Designing an antibody against a four-helix bundle protein

An arginine near the start of the target chain sits among residues of the antibody's third heavy-chain binding loop, CDR-H3. The target is a four-helix bundle protein from a Planctomycetota bacterium, and the binder is an antibody Fv facing a mostly helical site.

Target sequence: MRFEELRVWQEARKLVRDVHVALKHLRNDAGLGDQMRRAAISVVSNIAEGNDRGTSREFRQFLIIARGSCGELRAQLYVASDLGYLDEGRFTELTTQASVLSKMLSAFIASLTKQ

Starting design: VH: EVQLQQSGAELVKPGSSVKISCKTSGDDILFLAINWVKQSHGKSLEWIGNIEVYNGETRYNQKFKGKATLTVDKSSSTAYIQLNSLTSEDSAVYYCARYNLLGPSINDIYLDYWGQGTTLTVSS VL: DIVMTQSPASLSASVGDTVTITCRASEFISNYLTWYQQKQGGSPQLLVYAASNLADAVPSRFSGSGSGTQFSLKINRLQPEDFGTYYCQHGYSYPLAFGGGTKLEIK

Here is the predicted structure of the unmutated complex.
């Protein structure tokens, strides 16, 4: 299966876009925005790499890393909200996206464990 | 236990609107796409559209654009279809059915559980 | 849009018979074909997904096969509870579409 056909990859791709849009005008943030963008990109990148490694065992390992990066981003969203960098609406939207993606990654990891 | 419970039968006049509800239980609605299907004359099935709950995105069969509006209330785990400008051709049984978004592929869309159906009769 | 052509439209059979229902897609759909069973007075229920995977609690006398554009559902040793209407559905892309149905009646 090509990684473009994976729901988790499509959702991770959308999360990167939505994080970028939400942080577009952020200034003087001690590098938090850059860390958040890197965490989002790491999710996309690890899903694609794991898929293209060709074994279920390697794919699962990369999905676990992707889920870790998704959790890192979700934690950073709370920090960004606490510091006033995100309004409540955007915070809620992005944390819901990250939580949904983390659950989708967990379900996919579980399906590969049984193989 | 997974269940989709639909609102009761509707008898309405032409030109009116109706709103049919679909309450889900068992699984978190957030990870569902709620689909609506029309069954005319007890045989043909037509996909109307769906709503992905976690992002609110809707998709419509072009045949039903302008006829149907899909919404969801996450707090009550209830999806809705509103049908407007009703005619006798809208008389049918309407089903809600769920697609589980926790599956891996964007191309493997199947409806694992269905509501009991809601009969709509449009008559003068 | 992908059109699903289902045949036959109706079928009479006796308990114990083996029957086969076919479904053809107008375009390639890989193995993303689903079969539903609708008993009289009920709603459709999932029977087979991804062409050949039986849904939970579906008896092994049901089997699905096919890929690409040609698909079939086979029912061995037909039982009284198997009579009703069967629908195929593709889930390859939007819009989703159903076959016209096959009504399986007792002879």
């Amino acid at each position: 299966m090509r990684f473009e056909e994976l729901r988790v990859w499509q959702e991770a791709r959308k999360l990167v876009r939505d994080v970028h849009v939400a942080l577009k005008h952020l200034r003087n943030d001690a590098g938090l925005g850059d860390q958040m963008r890197r965490a989002a990109i790491s999710v996309v990148s690890n899903i694609a790499e794991g898929n293209d490694r060709g074994t279920s065992r390697e794919f699962r390992q990369f999905l676990i890393i992707a889920r870790g990066s998704c959790g890192e981003l979700r934690a950073q969203l709370y920090v960004a909200s606490d510091l006033g960098y995100l309004d409540e609406g955007r915070f809620t939207e992005l944390t819901t996206q990250a939580s949904v993606l983390s659950k989708m990654l967990s379900a996919f990891i579980a399906s590969l464990t049984k193989q | 236990e997974v269940q989709l419970q639909q609102s009761g039968a509707e008898l309405v006049k032409p030109g009116s609107s109706v709103k049919i509800s679909c309450k889900t239980s068992g699984d978190d609605i957030l990870f569902l796409a709620i689909n609506w299907v029309k069954q005319s004359h007890g045989k043909s099935l037509e996909w109307i559209g769906n709503i992905e709950v976690y992002n609110g995105e809707t998709r419509y069969n072009q045949k039903f654009k302008g006829k149907a509006t899909l919404t969801v209330d996450k707090s009550s785990s209830t999806a809705y279809i509103q049908l407007n400008s009703l005619t006798s051709e809208d008389s049918a049984v309407y089903y809600c059915a769920r697609y589980n978004l926790l599956g891996p592929s964007i191309n493997d869309i199947y409806l694992d559980y269905w509501g009991q159906g809601t009969t709509l009769t449009v008559s003068s | 849009d992908i059109v699903m052509t289902q045949s036959p439209a109706s079928l009479s059979a006796s308990v114990g018979d083996t029957v086969t229902i076919t479904c053809r897609a107008s375009e390639f759909i890989s193995n993303y074909l689903t079969w539903y069973q609708q008993k009289q007075g009920g709603s459709p229920q999932l029977l087979v997904y991804a062409a050949s995977n039986l849904a939970d609690a579906v008896p092994s006398r049901f089997s699905g096969s096919g890929s690409g554009t040609q698909f079939s559902l086979k029912i061995n040793r037909l039982q009284p509870e198997d009579f009703g209407t069967y629908y195929c559905q593709h889930g390859y892309s939007y819009p989703l579409a159903f076959g016209g149905g096959t009504k399986l009646e007792i002879k």

All structures and outcomes here are computed predictions, not measurements. Numbering runs sequentially along each chain, without an antibody numbering scheme.

What happens in the first round, changing heavy-chain glutamate 52 to aspartate in CDR-H2?

Prediction: The variant comes out far behind the starting design. Glu52 only grazes target Arg7, yet with the shorter aspartate the antibody cannot be placed reliably. That faint contact does not explain so large a setback.

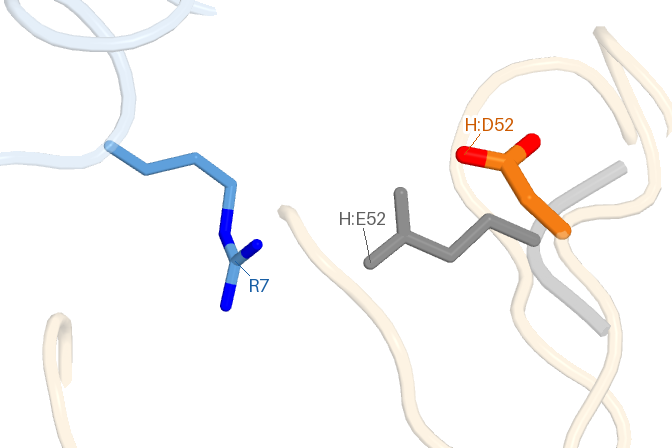
Heavy-chain glutamate 52 (gray) to aspartate (orange), overlaid on the earlier pose, with target Arg7 (blue). Throughout, dashed lines are the polar contacts of just the one model drawn; the description keeps to bonds found in a majority of the models.

How does changing heavy-chain tyrosine 99 to serine in CDR-H3 fare?

Prediction: It falls behind. Tyr99 hydrogen-bonds to target Arg7, whereas serine, probably too short to reach, makes no lasting target contact.

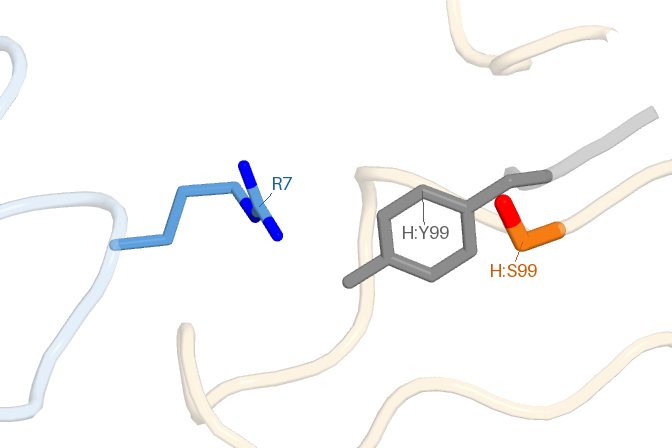
Heavy-chain tyrosine 99 to serine, with target Arg7.

What follows from changing heavy-chain isoleucine 106 to glutamate, also in CDR-H3?

Prediction: This design lands far behind. Ile106 forms a backbone-to-backbone hydrogen bond with target Glu5 and rests against Glu5, Arg7 and Gln10. Glutamate instead bonds to the backbone of target Arg7 and Val8, the antibody shifts, and heavy-chain Pro104 loses its backbone bond to Arg7. A negative charge may be unwelcome beside Glu5.

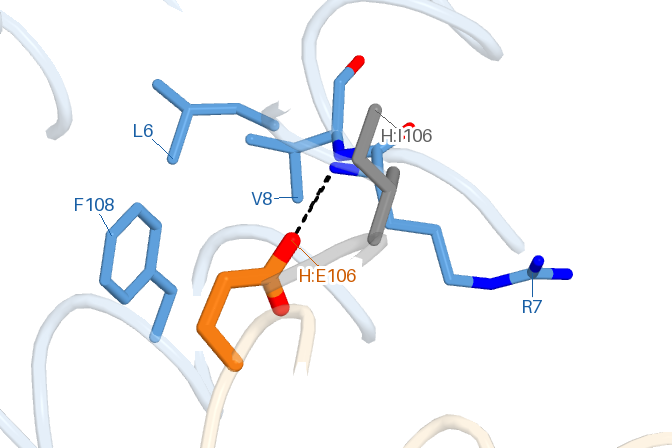
Heavy-chain isoleucine 106 to glutamate, with the old binder overlaid on the new pose, near target Arg7, Val8 and Phe108.

What about heavy-chain leucine 101 to phenylalanine in CDR-H3?

Prediction: It comes out about level, so leucine stays. Leucine lies against target Arg7, and the ring also reaches Met104. The pose moves, giving Arg7 a salt bridge with heavy-chain Glu52 but removing its hydrogen bond with Tyr99. Gains and losses may cancel.

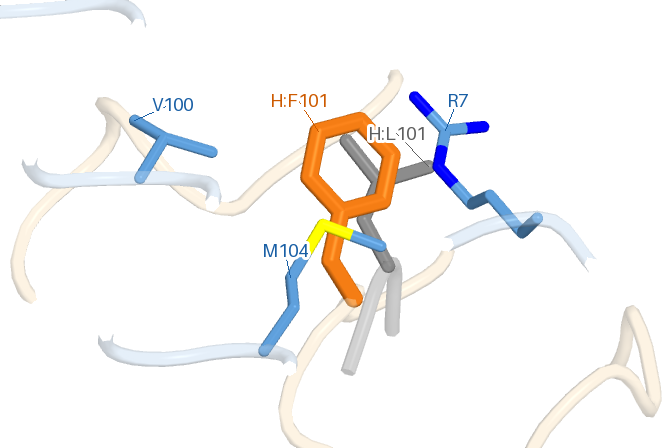
Heavy-chain leucine 101 to phenylalanine, with target Arg7, Val100 and Met104.

How does heavy-chain serine 105 to histidine, in the same loop, compare?

Prediction: The designs roughly tie, and serine remains. Both residues touch target Met1 and hydrogen-bond to Arg7 through their backbone, which may explain the tolerance.

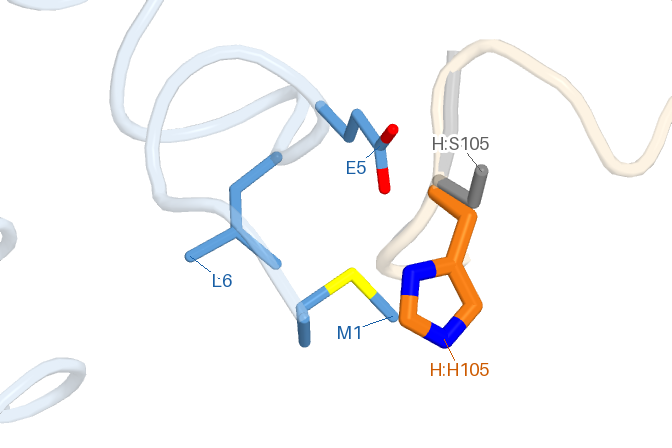
Heavy-chain serine 105 to histidine, with target Met1, Glu5 and Leu6.

What does changing heavy-chain leucine 102 to isoleucine in CDR-H3 do?

Prediction: It puts the design behind. Leucine nestles against target Met104 and Ala107, while isoleucine keeps only Met104. Heavy-chain Tyr54 also loses touch with Met104. Branching nearer the backbone probably fits this nonpolar patch less well.

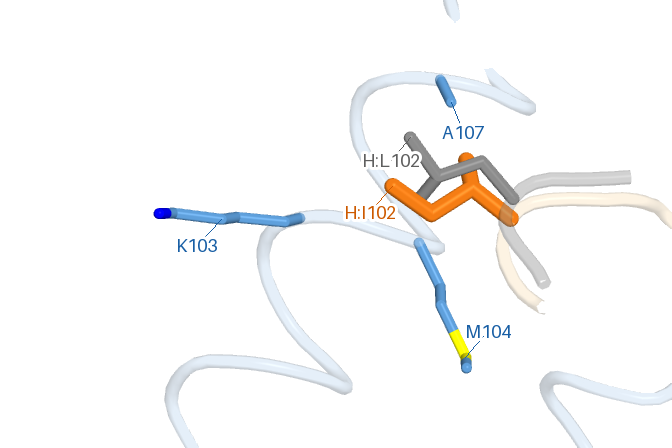
Heavy-chain leucine 102 to isoleucine, with target Lys103, Met104 and Ala107.

Where does changing heavy-chain isoleucine 106 to phenylalanine leave the design?

Prediction: It comes out behind. The ring meets target Val8, Met104 and Phe108 in a shifted pose, giving up isoleucine's contacts, including the Glu5 backbone bond. It may be too bulky for the original spot.

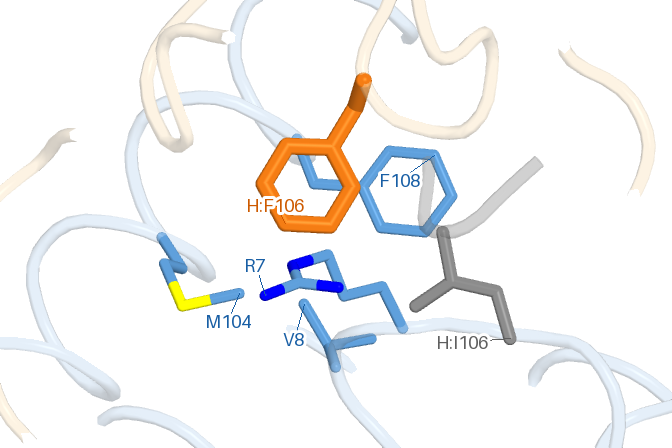
Heavy-chain isoleucine 106 to phenylalanine, with the old binder overlaid on the new pose, near target Val8, Met104 and Phe108.

How does heavy-chain tyrosine 54 to isoleucine in CDR-H2 fare?

Prediction: The variant drops far behind. Tyr54 hydrogen-bonds to target Glu11 and lies against Glu11, Val100 and Met104. With isoleucine, no dependable pose emerges, suggesting that the ring or its hydroxyl matters.

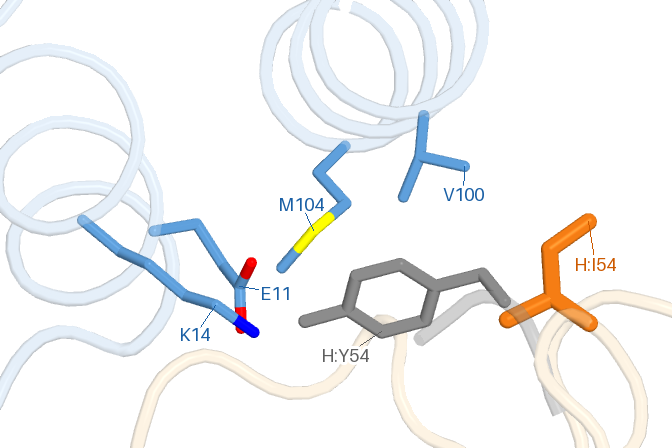
Heavy-chain tyrosine 54 to isoleucine, with target Glu11, Val100 and Met104.

What about heavy-chain tyrosine 54 to phenylalanine?

Prediction: This change comes out ahead, replacing the start as the best design so far. Phenylalanine keeps the contact with target Val100 but loses those with Glu11 and Met104. Together with the isoleucine result, this suggests that the ring matters and the hydroxyl is dispensable, though the contacts do not explain the gain.

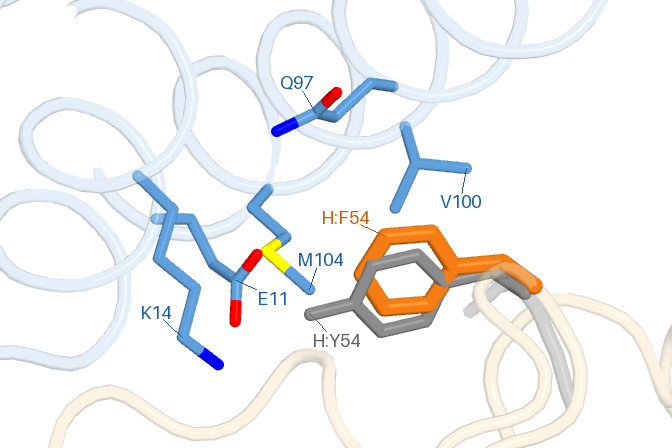
Heavy-chain tyrosine 54 to phenylalanine, with target Glu11, Val100 and Met104.

With Phe54 carried forward, what follows from changing heavy-chain proline 104 to isoleucine in CDR-H3?

Prediction: The design moves ahead, and the change is kept. Both residues bond backbone to backbone with target Arg7 and lean on Phe108. Target Glu11 now touches heavy-chain Phe54 and is no longer close to the like-charged Glu52. Isoleucine may let the loop settle more freely while preserving nonpolar contact.

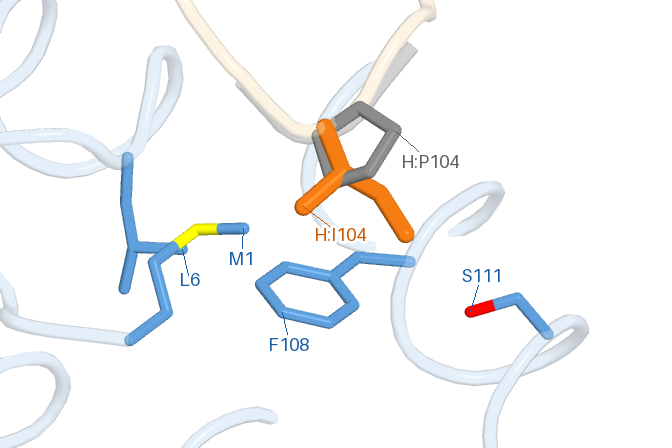
Heavy-chain proline 104 to isoleucine, with target Met1, Leu6, Phe108 and Ser111.

What does a round changing heavy-chain phenylalanine 31 to methionine in CDR-H1 bring?

Prediction: Methionine comes out ahead and joins the best design so far. Either side chain contacts target Val100 and Lys103. In the heavy chain, Asp28 gains a salt bridge to target Lys103 and Leu102 regains target Ala107, while Leu30 leaves Val100. The flexible methionine may give its neighbors room to adjust.

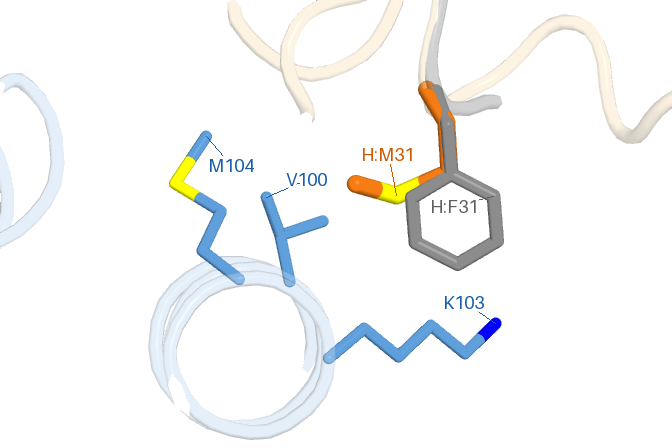
Heavy-chain phenylalanine 31 to methionine, with target Val100, Lys103 and Met104.

How does heavy-chain isoleucine 106 to tryptophan compare with that design?

Prediction: It ends up behind. Tryptophan trades isoleucine's contacts with target Glu5, Arg7 and Gln10 for Phe108. The antibody shifts, and heavy-chain Tyr99 loses Arg7. As with phenylalanine, bulk is a plausible cause.

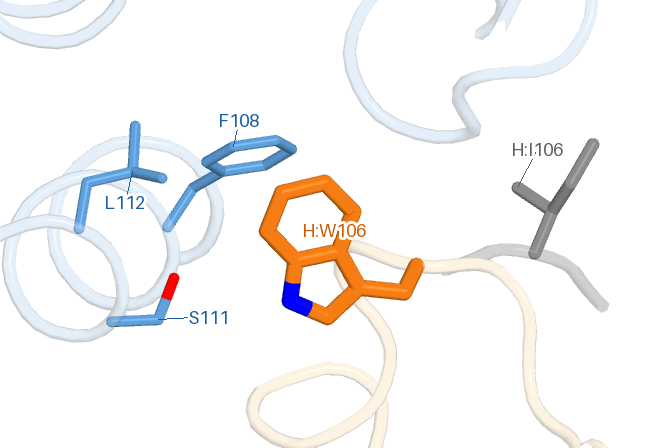
Heavy-chain isoleucine 106 to tryptophan, with the old binder overlaid on the new pose, near target Phe108, Ser111 and Leu112.

What happens on changing heavy-chain tyrosine 99 to threonine?

Prediction: The result is about even, and tyrosine stays. Threonine loses the hydrogen bond and packing with target Arg7, but the backbones of heavy-chain Gly103 and Ser105 gain bonds to that arginine. They may compensate in a way not seen with serine 99, which was tried in an earlier design.

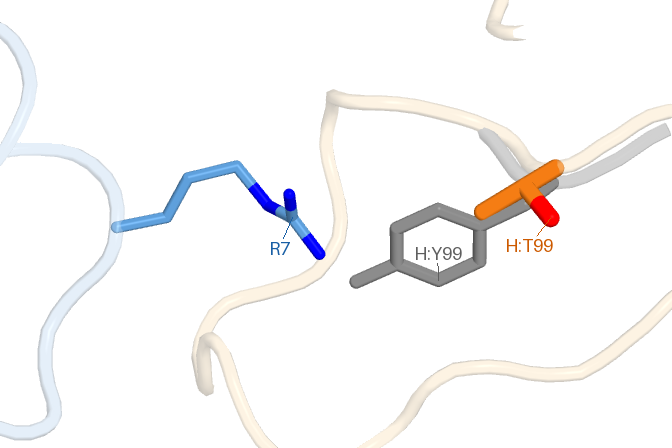
Heavy-chain tyrosine 99 to threonine, with target Arg7.

How does heavy-chain serine 105 to threonine fare?

Prediction: Threonine comes out behind. Both residues touch target Met1, so the contacts leave the difference unexplained. Since the larger histidine was tolerated earlier, branching near the backbone is a likelier cause than size.

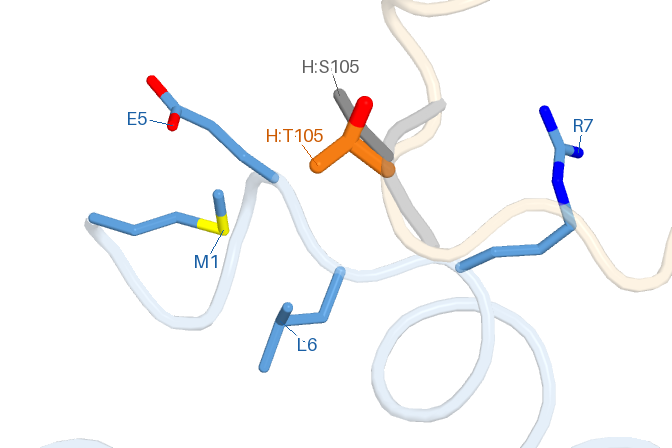
Heavy-chain serine 105 to threonine, with target Met1, Glu5, Leu6 and Arg7.

The best design overall carries heavy-chain tyrosine 54 to phenylalanine, proline 104 to isoleucine and phenylalanine 31 to methionine. It comes out far ahead of the start in the prediction, with a confidently modelled interface.

Final design: VH: EVQLQQSGAELVKPGSSVKISCKTSGDDILMLAINWVKQSHGKSLEWIGNIEVFNGETRYNQKFKGKATLTVDKSSSTAYIQLNSLTSEDSAVYYCARYNLLGISINDIYLDYWGQGTTLTVSS VL: DIVMTQSPASLSASVGDTVTITCRASEFISNYLTWYQQKQGGSPQLLVYAASNLADAVPSRFSGSGSGTQFSLKINRLQPEDFGTYYCQHGYSYPLAFGGGTKLEIK

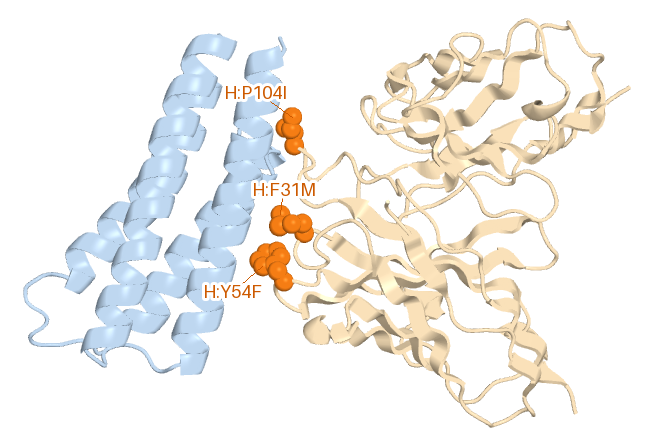
The final complex, with the target pale blue, the binder pale orange and the changed side chains as orange spheres.

Against this target, the predictions favor a heavy-chain interface with CDR-H3 gathered around target Arg7. Isoleucines at heavy-chain 104 and 106 combine side-chain packing with backbone bonds to target Arg7 and Glu5, respectively, while heavy-chain Leu102 covers target Met104 and Ala107. Near target Val100, the predictions prefer an aromatic ring without a hydroxyl at heavy-chain 54 and a flexible methionine at 31, with heavy-chain Asp28 pairing with target Lys103.

There is some latitude in the heavy chain for threonine at 99, phenylalanine at 101 or histidine at 105. The heavy-chain changes to avoid, by these predictions, are glutamate or large rings at 106, aspartate at 52, isoleucine at 54 or 102, serine at 99 and threonine at 105.